# A minibinder for a Bacteroidota peptidyl-prolyl cis-trans isomerase

The binder covers a surface that runs from a group of helices on the target to neighbouring strands and loops, mixing nonpolar patches with charged side chains. The target is a peptidyl-prolyl cis-trans isomerase from Bacteroidota, possibly one domain of it, and the binder has 89 residues.

Target sequence: MKKVIYLVILVVLASCATDKDYIVTIHTTHGDMKAVLFDETPKHKENFIKLAKEGYFDSTLFHRVIKDFMIQGGDPNSKGTEPGARLGNGGPGYTVPAEFNKDLFHVKGALSAARQGDQVNPKKESSGSQFYIVQGKVWSEEELTVDMNKLGRAGQQMMQKPKNDSIKNMLINIYQTEGPNAYGKKLVELKDFIEEDMQVDVDKEIPQERLDAYTTIGGAPHLDDEYTVFGKVVEGLDVIDKIAAVETDRTDRPKENVVVTMEVEELPKKKITKLYGYEYPAEEK

Starting binder: MAEFRVKGFTIKVEEDEDNTLRIEVEDDNGNRYVIEVDKSDRGIDEDINVHSIDRVQPSRVNGIRFIRITLKLDDGRKVPLFFMYFLRI

The predicted pose of the binder on its target:
């Protein structure tokens, strides 16, 4: 009798402990964003929640902003700095091991961890505090099914051949008059020619789920599998665009500070789904 | 072999055994990009090498770094090269 009662109580308590989750409200001088953090990235989730609850992010800035790409914050050295100060090196004195997941990728609104480059960080460990939110853009299928690094290298080599001088002069003119985005787009249009001329394969396989998302929601696909995605913005996606559009200096720092504070709220998962439309993954069988 | 430092880039130029110029560009974050130029294909005499870097024009779009580098050869010719790679965060 007593042993059965204790077993039932333990099962009920365990179920209650797993039915709640966090909502992080990111207050900015341009409006509010609300984010959910993924259970699939537990080290990043635990760390971000801890720092947010401690006030670690309060008065920090979105100190690096690049339109059509991302907004970056979480440098504790950004607090109270005037525009023009050098930033991007701060953190809590530790890293977080990478938590790559194929189902978590850099769609618009993805919350992801910054990191140092591969040469000094071969394990691709995340900054303990620096994070970014993806703005990105909507991509065409042609752009997503091409390895842009391979295409760029092959295209440059193709242009070295005298027989291709007409194409080379056209590409130079596009770069000079229309800019580098138009140049890159033209290389994609020339893919089949470049592949035949250089005898290379620049095709890139992309999972259908990623293809569908990047052609509709948009994002930053080149970051996939290189940086840990640990959350998503579920409300205030328009605030990303407002911040991304601000005037910046040559280091990508906003000319007027974009100040951050954070609040953490714990809610039932069902309420989070109802309020924000976030669907929790099914339990793995 | 020649090495140049321009606008935060290290540009190394060397000639391979096959009369090919190898141009390596490295930024301050350790990103490396290499292009090879066959002198014969370009009508560049074997004894002509890179004299200097005429121009470096970096730009960025959608998380992609674009760099136009114009080489100046010993004979005064200018050779534009285009490098493209992804930004890090």
């Amino acid at each position: 009798m007593k042993k059965v009662i204790y077993l039932v109580i333990l099962v009920v308590l365990a179920s209650c402990a797993t039915d709640k989750d966090y909502i992080v409200t990111i207050h900015t001088t341009h409006g509010d964003m609300k984010a959910v953090l993924f259970d699939e990235t537990p080290k990043h989730k635990e760390n971000f929640i801890k720092l947010a609850k401690e006030g670690y992010f309060d008065s920090t800035l979105f100190h690096r902003v690049i339109k059509d790409f991302m907004i970056q914050g979480g440098d504790p050295n950004s607090k109270g700095t005037e525009p023009g100060a050098r930033l991007g090196n701060g953190g809590p004195g530790y890293t977080v091991p990478a938590e790559f997941n194929k189902d978590l990728f850099h769609v618009k609104g993805a919350l992801s961890a910054a990191r140092q480059g591969d040469q000094v960080n071969p394990k691709k460990e995340s900054s303990g505090s620096q994070f970014y939110i993806v703005q990105g853009k909507v991509w065409s299928e042609e752009e997503l099914t091409v390895d842009m690094n391979k295409l760029g290298r092959a295209g440059q080599q193709m242009m070295q051949k005298p027989k291709n001088d007409s194409i080379k002069n056209m590409l130079i003119n596009i770069y000079q008059t229309e800019g580098p985005n138009a140049y890159g787009k033209k290389l994609v249009e020339l893919k089949d020619f470049i592949e035949e001329d250089m005898q290379v394969d620049v095709d890139k396989e992309i999972p259908q789920e990623r293809l569908d998302a990047y052609t509709t929601i948009g994002g930053a696909p080149h970051l996939d599998d290189e940086y840990t995605v640990f959350g998503k913005v579920v409300e205030g996606l328009d605030v990303i665009d407002k911040i991304a559009a601000v005037e910046t200096d040559r280091t990508d720092r906003p000319k007027e500070n974009v100040v951050v504070t954070m609040e953490v709220e714990e809610l039932p998962k069902k309420k989070i789904t109802k309020l924000y439309g976030y669907e929790y993954p099914a339990e793995e069988k | 072999m020649a090495e140049f430092r321009v606008k935060g880039f290290t540009i190394k130029v060397e000639e391979d055994e096959d009369n090919t110029l190898r141009i390596e560009v490295e930024d301050d974050n350790g990103n490396r990009y290499v292009i090879e130029v066959d002198k014969s294909d370009r009508g560049i005499d074997e004894d002509i090498n890179v004299h200097s870097i005429d121009r470096v024009q970096p730009s960025r779009v959608n998380g992609i770094r674009f760099i136009r580098i114009t080489l100046k050869l010993d004979d005064g010719r200018k050779v534009p090269l285009f490098f493209m790679y992804f930004l890090r965060i």

All structures and binding effects here are computed, not observed in experiments. Each candidate adds binder mutations to the template, the best design so far, and is compared with it.

## The binder's tail and the target's helical face

Would you keep the N62A+I89V candidate or drop it?

Result: Keep it; predicted binding improves, and it becomes the template. In a binder loop, A62 retains asparagine's packing against target D68 and K137 and adds W139. At the binder's C-terminus, V89 stays among target F69, M70, Y132 and L223, gives up packing with A114 and Y227, and gains a backbone-to-backbone hydrogen bond with R115. The smaller side chain may let the tail settle closer, but neither mutation is tested alone.

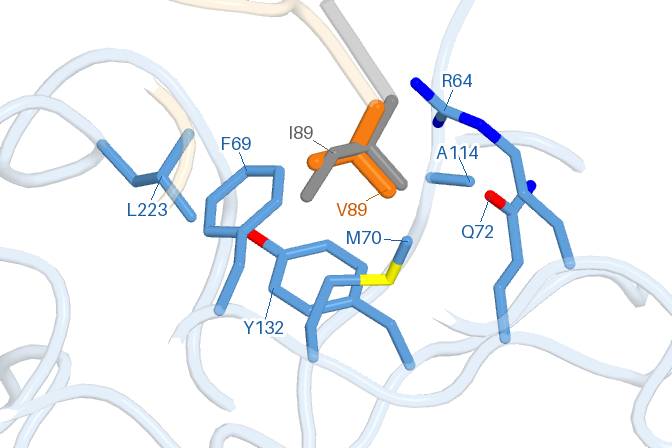
I89V, with the old side chain gray, the new one orange and target residues blue, including F69, M70, Y132 and L223. Here and below, any dashes link polar atoms that lie close in one sampled model; the text counts only contacts that most of the models share.

Can I make F66L without worrying about losing binding?

Result: No, predicted binding drops, so F66 stays. From a binder strand, its ring lies against target Y175, P180, Y183 and G184. Leucine keeps the tyrosines but loses P180 and G184, suggesting that this helical patch needs a broad, flat side chain as well as a nonpolar one.

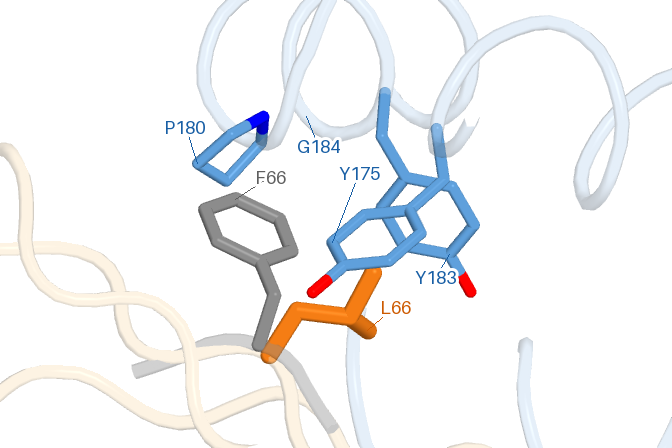
F66L beside target Y175, P180, Y183 and G184.

## Binder strands and loops along the helices

Does D38N weaken or strengthen the binder's association with the target?

Result: It strengthens the predicted association and joins the template. The mutation removes a negative charge from a binder strand, but neither side chain touches the target consistently, so contacts do not explain the gain.

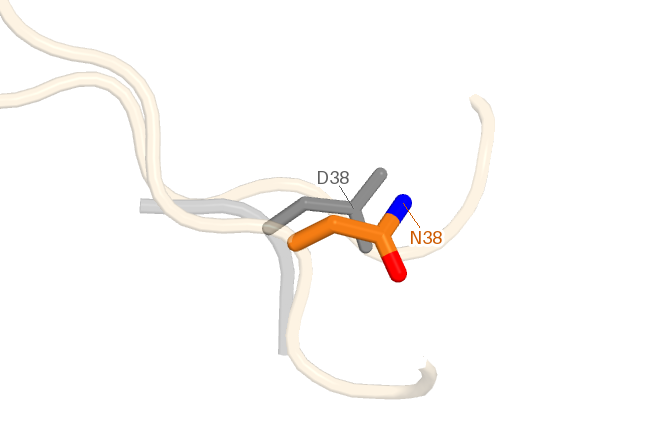
D38N, with no target residue near enough to draw.

Is R60K+R68Y an upgrade over the template for binding?

Result: Yes, it is a predicted upgrade, and both mutations carry forward. Both sit on binder strands. K60 preserves arginine's packing on target I66 and its salt bridge with D252. Binder R68 packs only on target Y175, whereas Y68 also reaches I172 and Q176, and binder Q57 and S59 gain hydrogen bonds to Y175. An aromatic ring plausibly suits this partly nonpolar helix, though its share of the gain is not isolated.

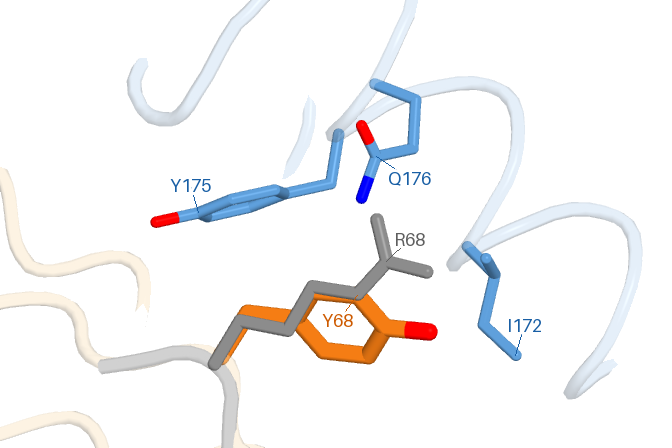
R68Y against target I172, Y175 and Q176.

Is the effect of D41L on affinity positive, negative or null?

Result: Positive in the prediction, so L41 enters the template. In this binder loop, aspartate only grazes target P162, while leucine brushes both Q160 and P162. Binder E36 also gains a hydrogen bond to target Q160 involving the backbone. A nonpolar side chain may be easier to shield from water here, but the light contacts make that tentative.

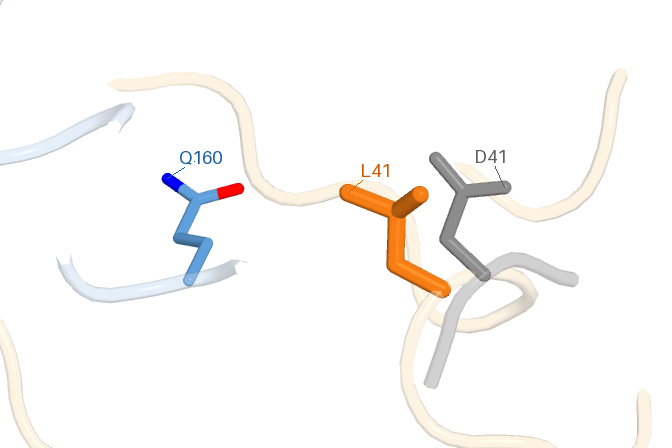
D41L next to target Q160.

Would you keep M84I+F86K or drop it?

Result: Drop it; predicted binding suffers badly. On the binder's last strand, M84 packs against target M148 and L187, and F86 against M148, N149 and H222. I84 reaches only target G152, while K86 keeps N149 and H222 but brings a positive charge near K204. Uncovering target M148 and adding repulsion could both hurt, and the two mutations cannot be judged separately.

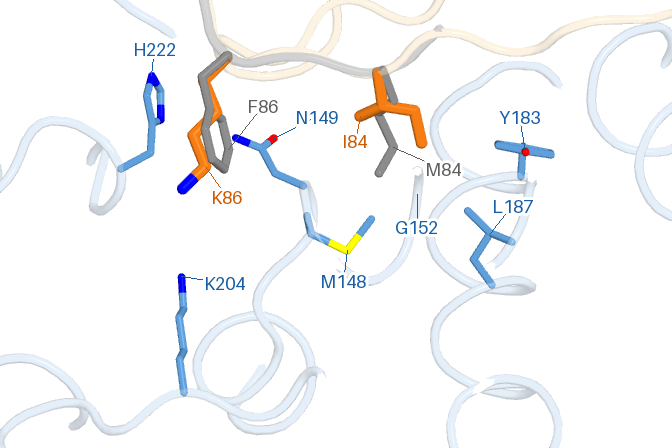
M84I+F86K among target M148, N149, G152, L187, K204 and H222.

Can I make I35L+M84F without worrying about losing binding?

Result: Yes, binding is expected to hold steady, and the template stays as it is. On its binder strand, L35 packs on target Q156 just as isoleucine does. Binder F84 trades target L187 for G152 but keeps M148. Together with the previous candidate, this suggests that covering M148 matters more than reaching L187.

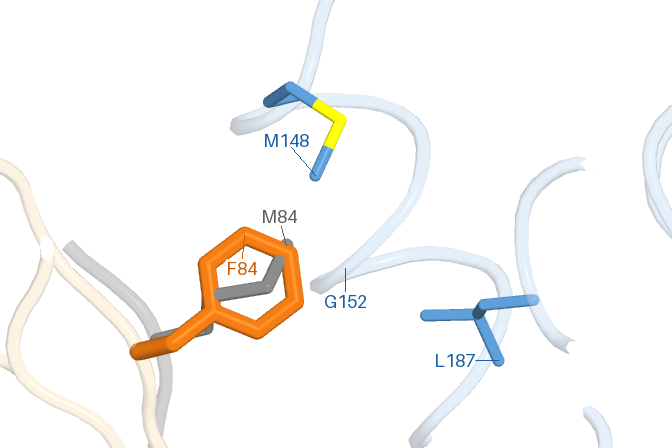
M84F beside target M148, G152 and L187.

## The rim of the interface and the tail

Does L73F weaken or strengthen the association?

Result: It strengthens the modelled association and is carried forward. Neither side chain at this binder strand position has a lasting contact with the target. Elsewhere, binder D28 gains a salt bridge with target R86, and binder R32 and N38 gain hydrogen bonds to target Q119 and Q160. The larger ring may adjust the binder's own packing, but direct contacts offer no explanation.

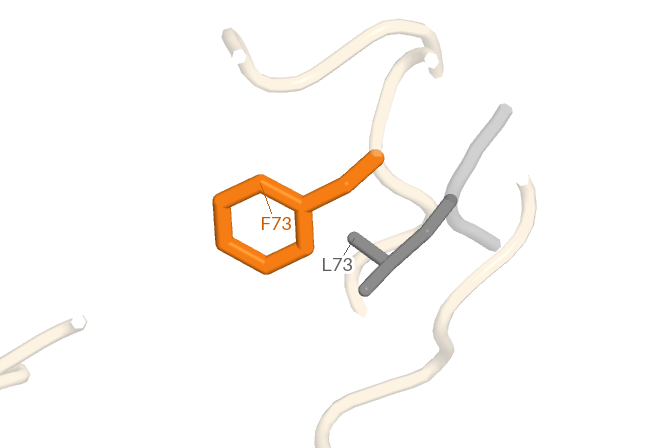
L73F, with no target residue close enough to show.

Is D28W+S59F an upgrade over the template?

Result: No, it is a predicted downgrade and is set aside. In a binder loop, D28 forms salt bridges with target R86 and R250, whereas tryptophan only packs against R86 and T251. On a binder strand, F59 touches target Y175 and P180 but cannot make serine's side-chain hydrogen bond to Y175. The added bulk apparently fails to repay the lost polar interactions, at one site or both.

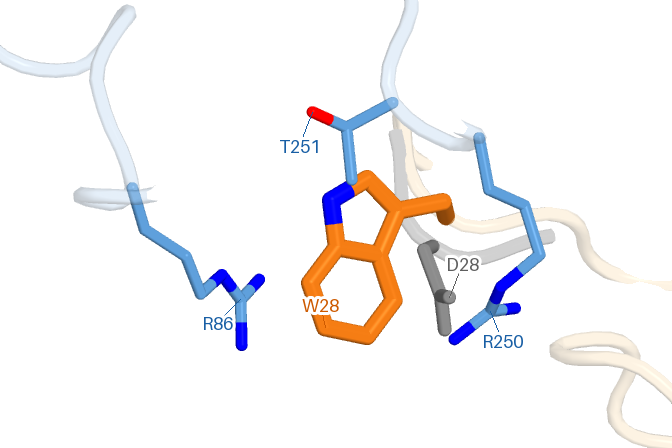
D28W near target R86, R250 and T251.

Is the effect of E36Q+L87K on affinity positive, negative or null?

Result: Strongly negative in the prediction, so neither mutation is kept. In the template, binder strand residue E36 makes backbone hydrogen bonds with target Q157 and Q160, and L87 in the binder's tail rests on target F69. The candidate has no reliably placed complex, so its new contacts are unknown. Lysine might sit poorly beside target F69 and the positive R64, but E36Q could also contribute.

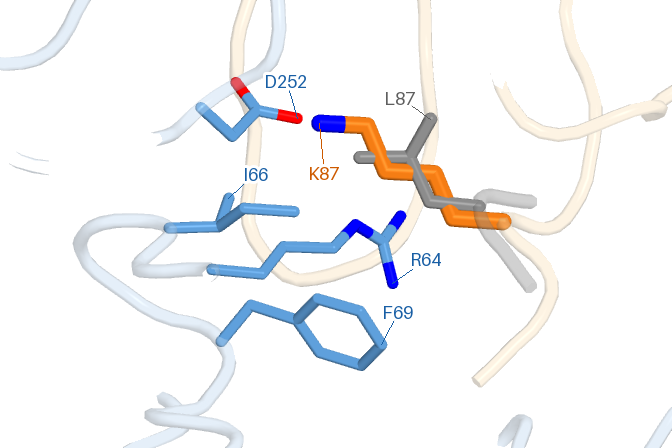
L87K with target R64, I66, F69 and D252.

## Side chains facing the target's helices and loops

Would you keep I67V or drop it?

Result: Either way; predicted binding hardly shifts, and the template retains I67. This binder strand residue only skims target Y175, and the shorter valine has no persistent contact. Other contacts come and go, including the loss of binder D28's salt bridge with target R86, which suggests that this bridge alone is not decisive.

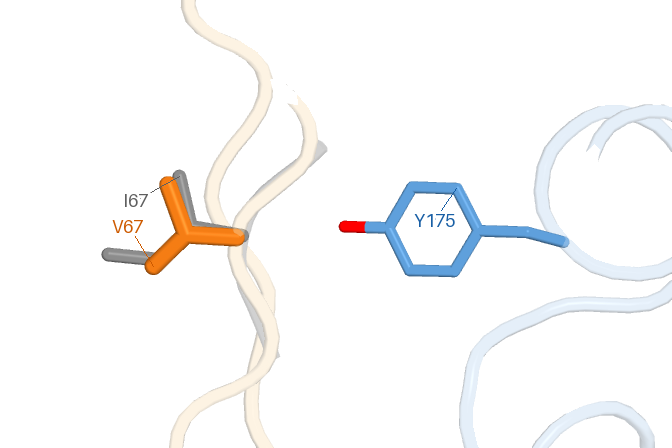
I67V near target Y175.

Can I make I64Y without worrying about losing binding?

Result: No, binding likely drops in the model, so I64 stays. On its binder strand, isoleucine has only a glancing contact with target W139, while tyrosine packs against W139 and M148. Farther away, binder R32 loses its hydrogen bond to target Q119. The bulkier ring may nudge the binder out of position, a reminder that more local contact need not help.

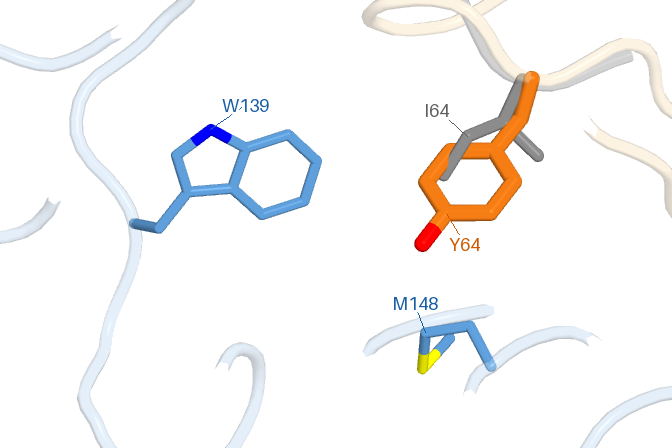
I64Y against target W139 and M148.

Does L81V weaken or strengthen the association?

Result: It does neither in the prediction, and L81 remains. On the binder's last strand, leucine packs on target Q156, which valine only just reaches. Binder Y33 gains a hydrogen bond to target R153, while binder R88 loses contact with target G117. The packing at position 81 appears to contribute little, or is offset by these shifts.

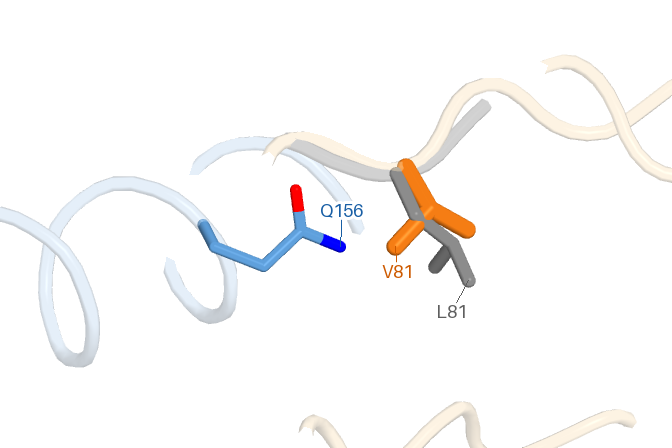
L81V beside target Q156.

Is I35V an upgrade over the template?

Result: No, it is a predicted sideways move, and I35 stays. Valine on this binder strand still packs on target Q156, as isoleucine and leucine do. The position seems to accept aliphatic side chains of somewhat different shapes.

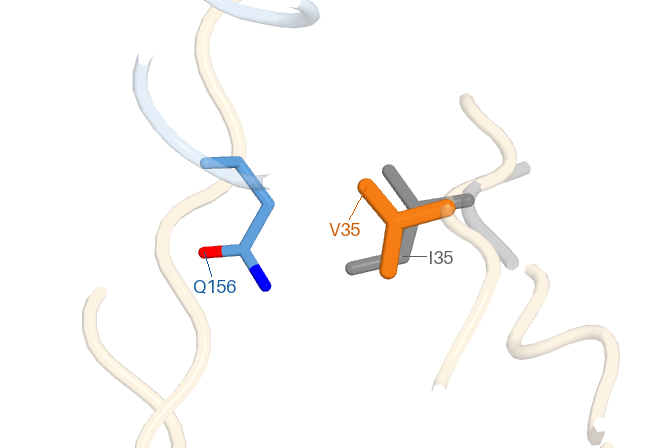
I35V beside target Q156.

Is the effect of R42I+P58E on affinity positive, negative or null?

Result: Negative in the prediction, so the template is unchanged. From a binder loop, R42 hydrogen-bonds to the backbone of target Q160, packs on P162 and forms a salt bridge with D165, despite the like charge of nearby K168. Isoleucine merely packs on Q160. On a binder strand, P58 lightly touches target Y175, while glutamate makes no regular contact. Losing arginine's polar interactions is a plausible cause, but replacing proline may also matter.

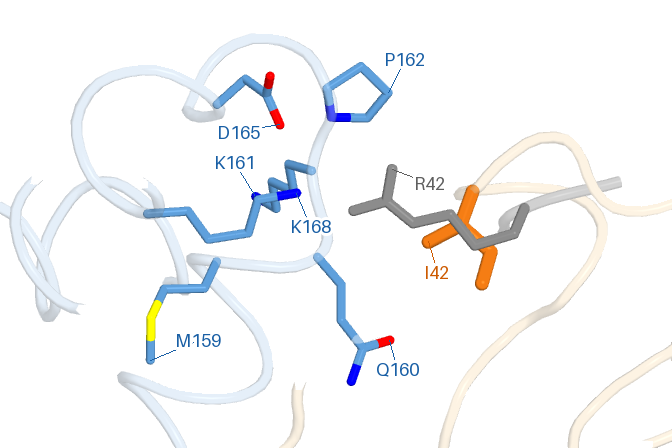
R42I among target M159, Q160, P162, D165 and K168.

## The whole interface

The best design is the template reached with L73F, carrying D38N+D41L+R60K+N62A+R68Y+L73F+I89V. It is predicted to bind far better than the starting binder, with a confidently modelled interface.

Final binder: MAEFRVKGFTIKVEEDEDNTLRIEVEDDNGNRYVIEVNKSLRGIDEDINVHSIDRVQPSKVAGIRFIYITLKFDDGRKVPLFFMYFLRV

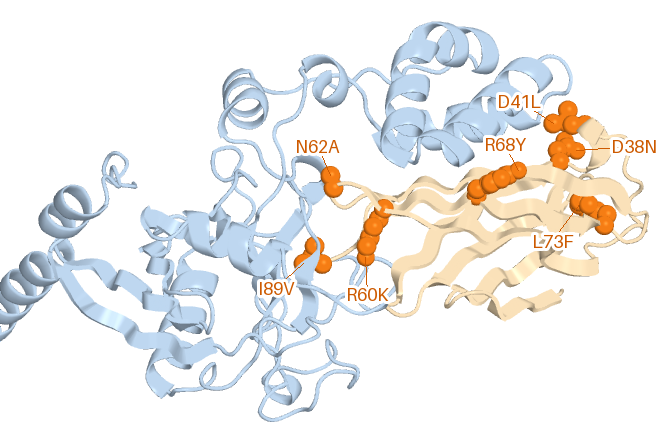
The final complex, with the target pale blue, the binder pale orange and side chains that differ from the start as orange spheres.

The predictions favor nonpolar side chains across the target's helices. Binder F66 and Y68 present aromatic rings around target Y175, while binder M84 and F86 cover target M148. Binder F82, never varied, also packs on target I172, Y175 and Y183. In the tail, the favored design sets L87 on target F69 and a compact V89 in the nonpolar pocket beside it.

Around these patches, it keeps polar partners: binder D28 for target R86 and R250, binder R42 for target D165, binder K60 for target D252, and binder S59 for target Y175. The predictions also favor binder N38, L41, A62 and F73, although A62, like several choices above, is judged only alongside another mutation. Binder positions 35, 67 and 81 tolerate valine.

The predictions argue against shrinking binder F66 to leucine or enlarging I64 to tyrosine. With less certainty, because the mutations come in pairs, they also discourage lysine at binder positions 86 and 87, and trading the polar side chains at 28, 42 and 59 for nonpolar ones.